Side-chain swaps in an antibody Fv against a putative reductase

The target was a putative reductase from Actinomycetes.

Target sequence: MADLPAAVSIVTTTSATGELHGATISAVTSLSKTPPMLLVCLDANSETLAALEIGRGFLVHIVSESQQDVAMAFAGKGKEKFEKTEWSLSGSGCPRFDEATVVFECSVESMTPGGDHTIVVGNILAIDHAADRSPVVYHRQRMFATSSQ

Starting Fv, numbered sequentially along each chain: VH: DVQLQESGPSLVKPSQTLSLTCSVTGDSISNVPWSWIRKFPGNRLEYMGYVFNKRNKYYNPSLKSRISITRDTSKNQYYLDLNSVTTEDTATYYCANAGFAYWGQGTLVTVSA VL: DIVLTQSPATLSVTPGNSVSLSCRASQSVGNNLHWYQQKSHESPRLLIKYASQRESGIPSRFSGSGSGTDFTLSINSVETEDFGMYFCQQRYKRPSTFGGGTKLEIK

Backbone model:
């Protein structure tokens, strides 16, 4: 699976108690146009997944070339990543990285086990595009900006 | 079980600084943004802002440079300072978590000469 | 700022009857609209999140509907404990804002 190229994304959410969670992922895909939906796959043991429930708001950031260090920081565990990165709370209270190529504002529709991951289906409530930024692709355990082809 | 309790003076003179403390029990404040909200006479609610750390905080533009929200994780407390108050700052002040699921009891602050 | 307009300002009802409270936003907030109850001398209590999702522990007689700019809180078979103030809140765009409230009182 390391040979399968995938867009680098960061999922963020805020738990019921207000704790911030976030994880770098590479399994994001569009699911539905009507209603607008996407899915993400989160490690079954991740703290980010544990903070999600039906209806919980979450953000999916398509990481831009300027955010490779943020993406690496959110590939690890621990809360220090929020102390050491720049973000803002969205209106829904989720950490938002304003330099992302795209930010999808979502709510959880369903969660389905899939091996060592959970498939989280999200209703897309809003999309924020920055057309002048190049996304980052993960391939063979390395990250590439698409503009550097 | 998370509980929040506001404390501070109930009376402040105009032009002074209003200073309030929110004490949090049942969880640590270090990884959670915490908010202040106020309710004016006449039942109008206003979101004032949040604090996470020095880098990541937000203040309602309506309050501009008058507001500061800070925290002390060793005491598990966070604070509101509102400068240069007028009688229009008379309100009940609440602390709350970022999701607004937990609120303090509220403390009435009257600004009067 | 996004303005939320709640109507009616006061709603008088006999216990056992059903009511609907309206909240209208000055621009679309998607489903990022939340409802609170506040009784005298109490702090606000979250009832409905994301327009339609009951918070844990909220009785099923409370339900929410709507999206975009028009939202409704419905209370089926009002009980005496339900009297008080009801506020809507948008969390779509900063700063978060609240409606002016609807007072639910006994007829």
């Amino acid at each position: 699976m390391a040979d399968l190229p995938a867009a680098v994304s960061i999922v963020t959410t805020t738990s019921a108690t207000g704790e911030l969670h976030g994880a770098t992922i590479s399994a994001v895909t569009s699911l539905s146009k009507t209603p607008p939906m996407l899915l993400v796959c989160l490690d079954a043991n991740s703290e980010t997944l544990a903070a999600l429930e039906i209806g919980r708001g979450f953000l999916v950031h398509i990481v831009s070339e300027s955010q490779q260090d943020v993406a690496m920081a959110f590939a690890g565990k621990g809360k220090e990543k929020f102390e050491k990165t720049e973000w803002s709370l969205s209106g829904s209270g989720c950490p938002r990285f304003d330099e992302a190529t795209v930010v999808f504002e979502c709510s959880v529709e369903s969660m389905t086990p899939g091996g060592d991951h959970t498939i989280v289906v999200g209703n897309i409530l809003a999309i924020d595009h920055a057309a002048d930024r190049s996304p980052v692709v993960y391939h063979r355990q390395r990250m590439f900006a698409t503009s550097s082809q | 079980d998370v509980q929040l309790q506001e404390s501070g003076p109930s009376l402040v003179k105009p032009s002074q600084t209003l200073s309030l403390t929110c004490s949090v029990t049942g969880d640590s404040i270090s990884n959670v943004p915490w908010s202040w909200i106020r309710k004016f006479p006449g039942n109008r609610l206003e979101y004032m802002g949040y604090v996470f750390n020095k880098r990541n905080k937000y203040y309602n533009p309506s309050l501009k440079s008058r507001i500061s929200i800070t925290r002390d994780t060793s005491k598990n407390q966070y604070y509101l300072d509102l400068n240069s108050v007028t009688t229009e700052d008379t309100a009940t002040y609440y602390c709350a978590n970022a999701g607004f699921a937990y609120w303090g009891q509220g403390t009435l602050v009257t600004v009067s000469a | 700022d996004i303005v939320l307009t709640q109507s009616p300002a006061t709603l008088s009802v006999t216990p056992g009857n059903s009511v609907s409270l309206s909240c209208r936003a000055s621009q679309s907030v998607g489903n990022n609209l939340h409802w609170y109850q506040q009784k005298s001398h109490e702090s606000p209590r979250l009832l409905i999140k994301y327009a339609s999702q009951r918070e844990s522990g909220i009785p099923s007689r409370f339900s929410g509907s709507g999206s975009g700019t028009d939202f409704t809180l419905s209370i089926n078979s009002v009980e005496t404990e339900d009297f008080g103030m009801y506020f809507c809140q948008q969390r779509y765009k900063r700063p978060s804002t609240f409606g002016g409230g609807t007072k639910l009182e006994i007829k």

All structures and effects described here come from computational prediction and may not reflect real binding.

The first variant, heavy-chain P33L + F52Y, was predicted to weaken binding greatly. Pro33 in CDR-H1 had rested against the target's Leu20 and Leu89, and Phe52 in CDR-H2 against its Leu20, Phe82, Glu83 and Trp87. The variant could not be placed reliably, leaving it unclear which swap disturbed this largely hydrophobic patch.

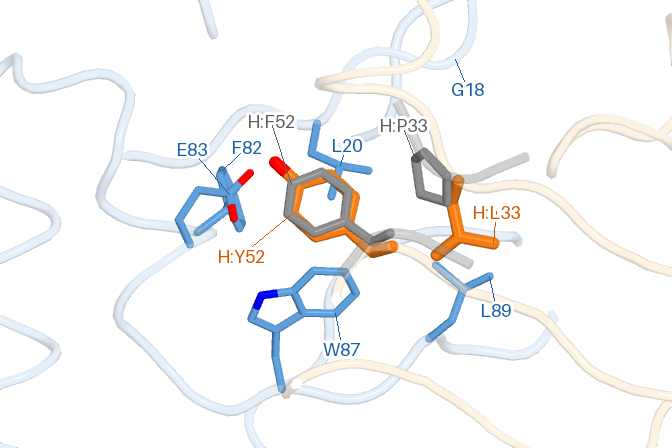
Heavy-chain P33L + F52Y near target Leu20, Phe82, Trp87 and Leu89, with old side chains gray, new ones orange and target residues blue. Here and below, any dashes link polar atoms that lie close in one sampled model; the text goes by what most predictions agree on, which may be fewer bonds.

With heavy-chain N56F, the modelled interface deteriorated sharply. Asn56 in CDR-H2 had hydrogen-bonded to the backbone of target Thr85 and Trp87. No dependable pose emerged, plausibly because a phenyl ring is bulkier and cannot make those bonds.

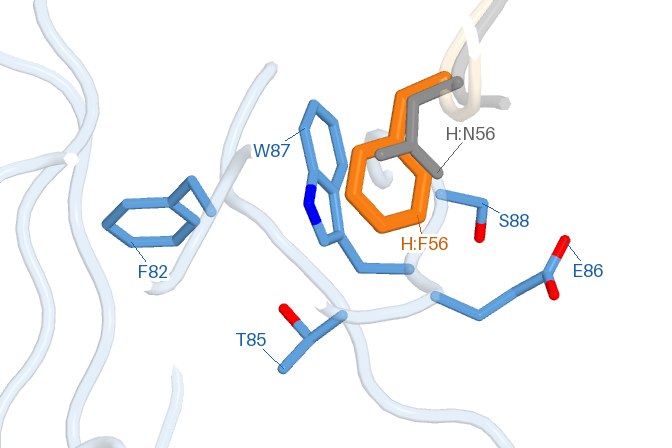
Heavy-chain N56F, laid onto the earlier pose, beside target Thr85 and Trp87.

Light-chain N31V + R91H left predicted binding about the same. Val31 in CDR-L1 touched target Leu125, as asparagine had. His91 in CDR-L3 packed against target Ser92 and kept the bond between their backbones, which needs no particular side chain. The starting design remained the current lead.

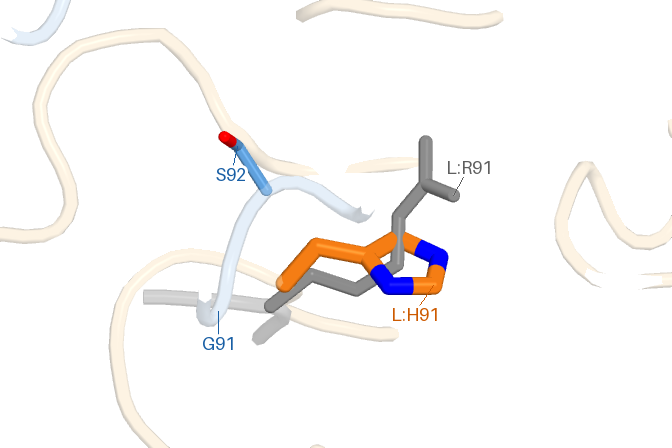
Light-chain R91H beside target Gly91 and Ser92.

Heavy-chain P33D + F52M was predicted to destabilize the complex severely, and its position on the target was uncertain. Aspartate brought a charge to the site facing target Leu20 and Leu89, while methionine replaced the flat ring beside target Phe82 and Trp87. Either could have spoiled the packing.

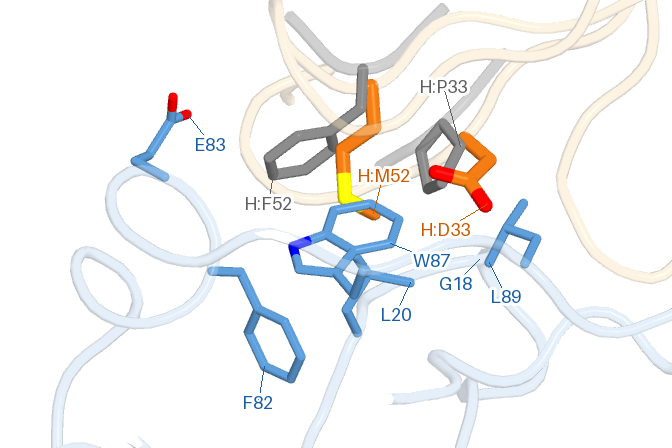
Heavy-chain P33D + F52M, laid onto the earlier pose, near target Leu20, Phe82, Trp87 and Leu89.

The modelled interface also deteriorated greatly with heavy-chain Y50R. Tyr50 in CDR-H2 had both packed against target Leu89 and hydrogen-bonded to its backbone. Arginine gave no trustworthy pose, perhaps because a flexible, charged chain is a poor substitute for a ring beside leucine.

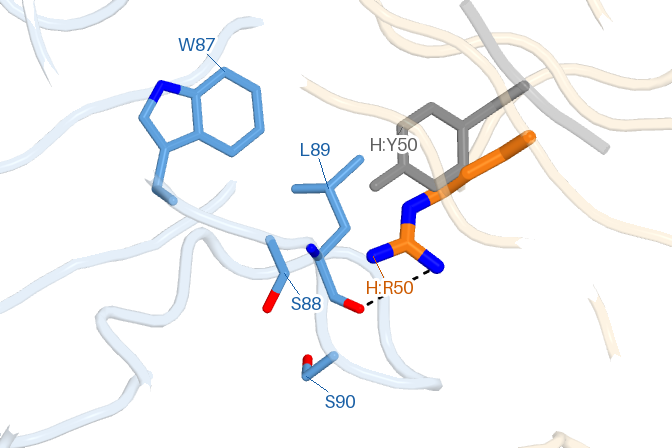
Heavy-chain Y50R near target Trp87, Ser88 and Leu89.

Heavy-chain V32I + light-chain N32M was predicted to strengthen binding and became the current lead. Ile32 in CDR-H1 retained valine's contacts with target Gly18 and Glu19. In CDR-L1, Asn32 had touched only target Ser92, whereas Met32 also reached Ser107 and Leu125. The longer, nonpolar side chain offered a likely explanation, although neither swap was tested alone.

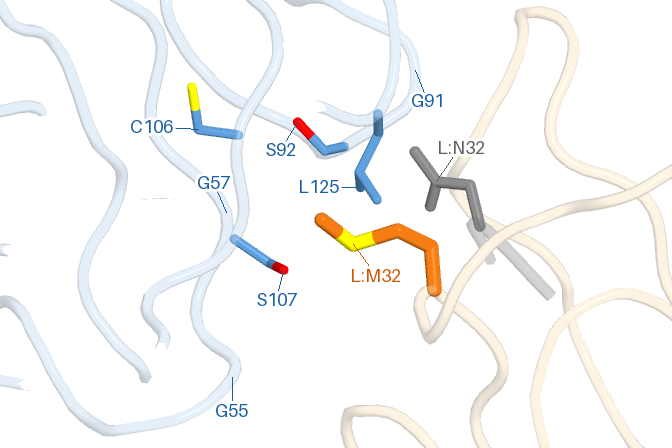
Light-chain N32M near target Ser92, Ser107 and Leu125.

On this background, heavy-chain Y50K was predicted to weaken binding drastically. No reliable arrangement replaced tyrosine's packing and hydrogen bond at target Leu89. Lysine, like arginine, presumably put a charge where an aromatic surface fitted better.

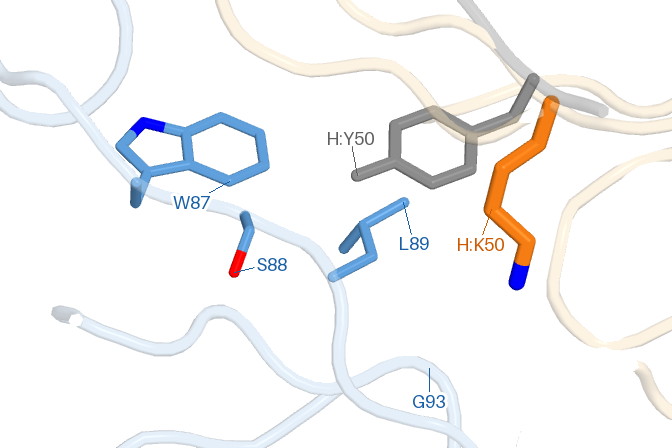
Heavy-chain Y50K near target Trp87 and Leu89.

Heavy-chain Y50R, now made in the current lead, was again predicted to destabilize the complex severely. The pose remained unresolved, so the swaps carried forward evidently could not offset losing tyrosine at target Leu89.

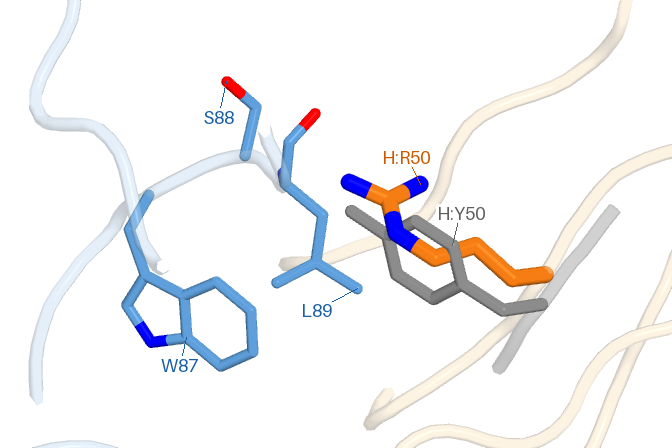
Heavy-chain Y50R beside target Ser88 and Leu89.

With heavy-chain G99F + light-chain M32S, the modelled interface deteriorated. Gly99 in CDR-H3 had made no consistent contact, and Phe99 reached target Thr14, Ser15, Ser92 and Gly93. The short Ser32, however, lost methionine's packing on target Ser92, Ser107 and Leu125. That loss may have outweighed the gain, or the new ring may itself have strained the loop.

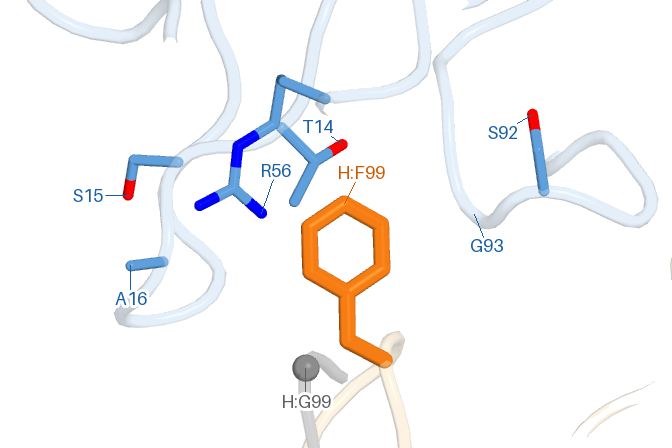
Heavy-chain G99F near target Thr14, Ser15, Ser92 and Gly93.

Heavy-chain R55L was predicted to stabilize the complex and was carried forward. Arg55 in CDR-H2 had hydrogen-bonded to the backbone of target Lys84 and touched Glu86. Leucine gave up the bond and lay against target Thr85 and Glu86. Compact packing along this loop apparently compensated for the lost polar contact.

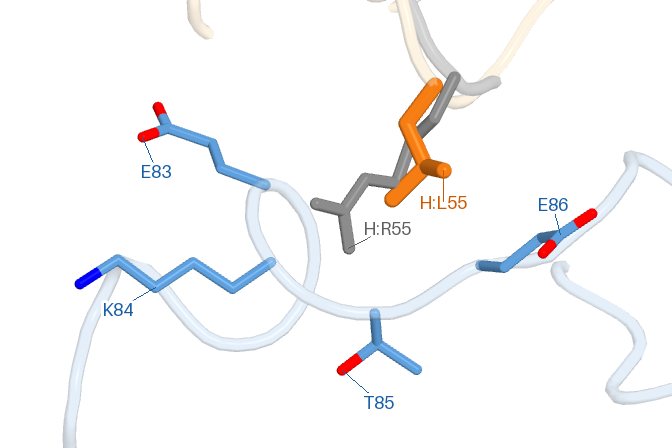
Heavy-chain R55L beside target Lys84, Thr85 and Glu86.

Predicted binding weakened with light-chain Y50H + R94W. Tyr50 in CDR-L2 had packed on target Gly55 and Arg56 and hydrogen-bonded to the latter, but the smaller histidine touched Leu125 instead. Trp94 in CDR-L3 kept arginine's bond to the target Leu89 backbone and its contact with Ser90, adding packing on Leu89. Elsewhere, some contacts formed, while bonds from heavy-chain Asn97 to target Thr17 and from light-chain Asn31 to target Gly55 disappeared. Losing the tyrosine was a plausible but unproven cause.

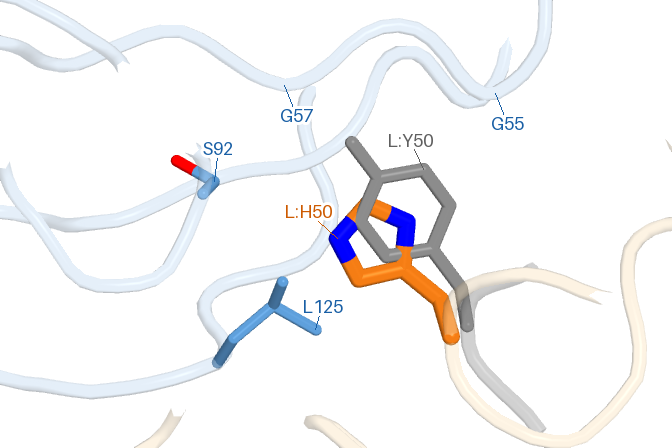
Light-chain Y50H near target Gly55 and Leu125, with the old binder laid onto the new pose.

Light-chain N31R was predicted to destabilize the complex. Asn31 had bonded to the backbone of target Gly55, whereas Arg31 packed on target Leu125 and bonded to it backbone to backbone. Despite new packing nearby, light-chain Lys49 lost its salt bridge to target Glu53, light-chain Met32 left target Ser107, and heavy-chain Asn97 lost its bond to target Thr17. The long side chain seemed to shift the whole fit.

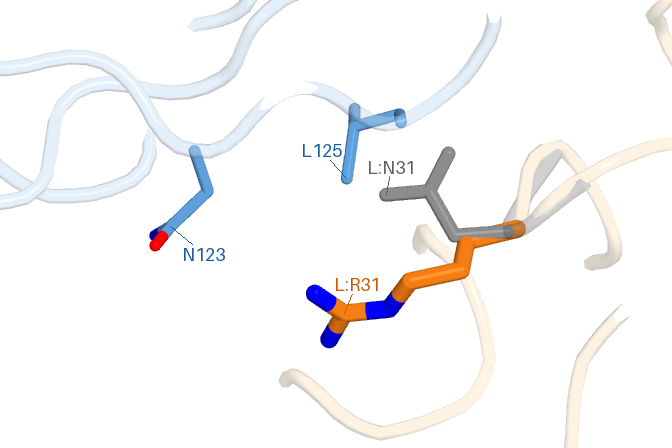
Light-chain N31R near target Asn123 and Leu125, with the old binder laid onto the new pose.

The modelled interface improved with light-chain S52T + Y92F, which became the current lead. Neither serine nor threonine at position 52 in CDR-L2 made lasting contact. In CDR-L3, Tyr92 had bonded to the backbone of target Leu125, while Phe92 packed against Leu125 and Ala126. Heavy-chain Asn31 also gained a hydrogen bond to target Lys79. Removing the hydroxyl may have let the ring settle on nonpolar neighbours, though an indirect effect of Thr52 could not be excluded.

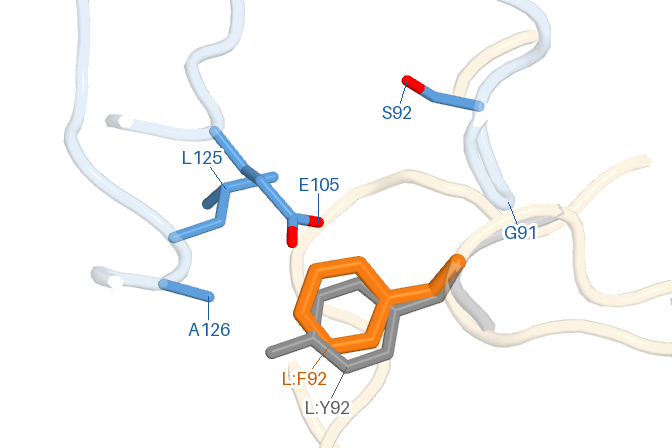
Light-chain Y92F beside target Leu125 and Ala126.

Heavy-chain L55R + light-chain R94Q made little difference to predicted binding and was not retained. Arg55 bonded to the backbone of target Glu83 and Lys84, but heavy-chain Asn53 and Asn31 lost their bonds to target Glu83 and Lys79, respectively. Gln94 preserved the bond to the target Leu89 backbone and touched Ser90 and Gly91. Leucine's earlier advantage may therefore have depended on context, or been balanced here by glutamine.

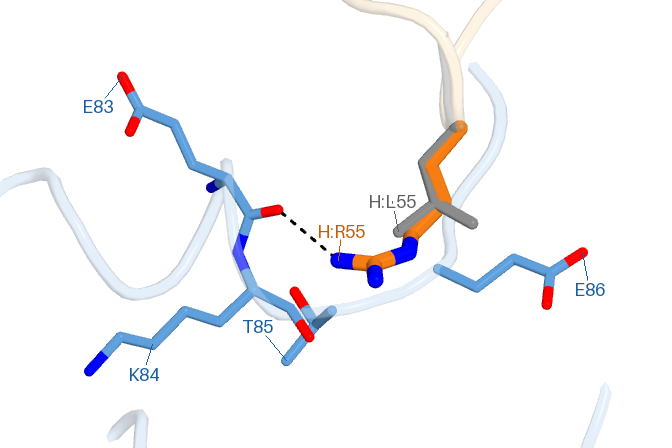
Heavy-chain L55R beside target Glu83, Lys84, Thr85 and Glu86.

For heavy-chain F52Y + light-chain F92L, predicted stability was essentially unchanged, and the current lead stood. Tyr52 kept phenylalanine's contacts with target Leu20, Phe82, Glu83 and Trp87, while Leu92 held target Leu125 but no longer reached Ala126. This tolerance of tyrosine suggested that P33L had been the main problem in the first variant.

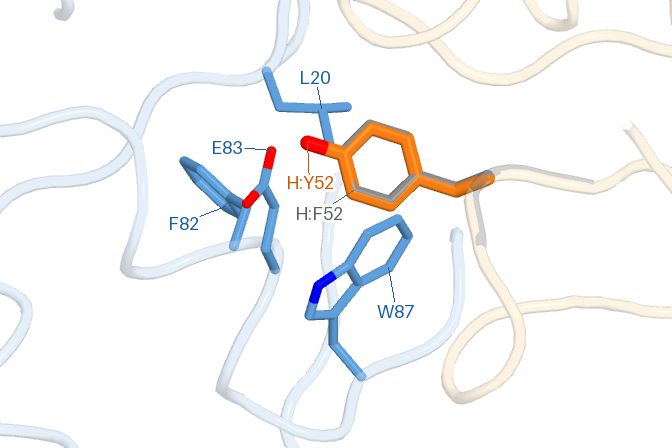
Heavy-chain F52Y among target Leu20, Phe82, Glu83 and Trp87.

Light-chain Y50R was predicted to weaken binding greatly. Arginine still packed on target Gly55 and Arg56, but bonded to the Gly55 backbone instead of Arg56. The salt bridge from light-chain Lys49 to target Glu53 vanished, as did contacts with target Lys79 and Ser107. Another positive charge beside light-chain Lys49 and target Arg56 probably caused repulsion.

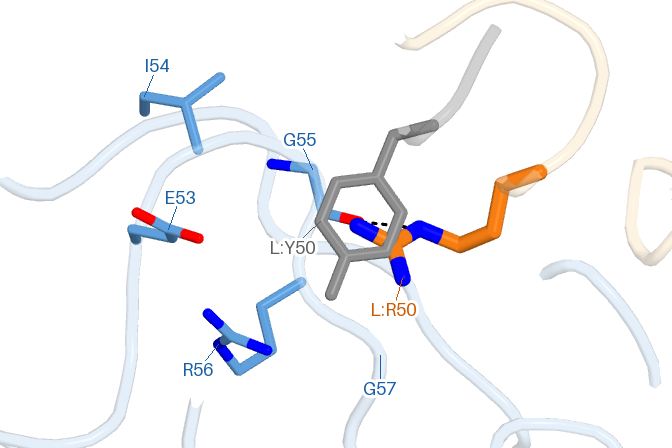
Light-chain Y50R near target Glu53, Gly55 and Arg56.

The best design overall carried heavy-chain V32I + R55L and light-chain N32M + S52T + Y92F. It was predicted to bind far more strongly than the starting Fv, with a confidently modelled interface.

Final sequence: VH: DVQLQESGPSLVKPSQTLSLTCSVTGDSISNIPWSWIRKFPGNRLEYMGYVFNKLNKYYNPSLKSRISITRDTSKNQYYLDLNSVTTEDTATYYCANAGFAYWGQGTLVTVSA VL: DIVLTQSPATLSVTPGNSVSLSCRASQSVGNMLHWYQQKSHESPRLLIKYATQRESGIPSRFSGSGSGTDFTLSINSVETEDFGMYFCQQRFKRPSTFGGGTKLEIK

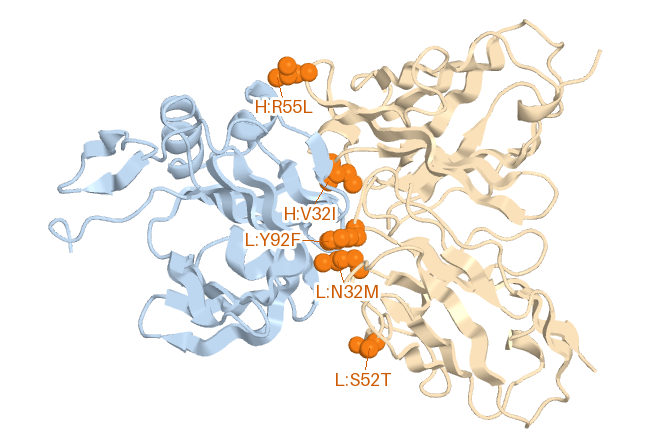
The final complex, with the target pale blue, the binder pale orange and side chains that differ from the start shown as orange spheres.

On the heavy chain, the predictions favored Pro33 and Tyr50 against target Leu89, an aromatic residue at position 52 against target Leu20, Phe82 and Trp87, and Asn56 bonding to the neighbouring target backbone. Leucine at position 55 suited target Thr85 and Glu86, although arginine was tolerable.

On the light chain, they favored nonpolar side chains at positions 32 and 92 around target Leu125, and Tyr50 beside target Arg56, with Lys49 paired to target Glu53. Positions 91 and 94, which bonded to the target backbone, appeared more permissive. The predictions argued against positive charge at position 50 of either chain, arginine at light-chain 31, a bulky nonpolar ring at heavy-chain 56 and, less directly, replacing heavy-chain Pro33 or shortening light-chain Met32.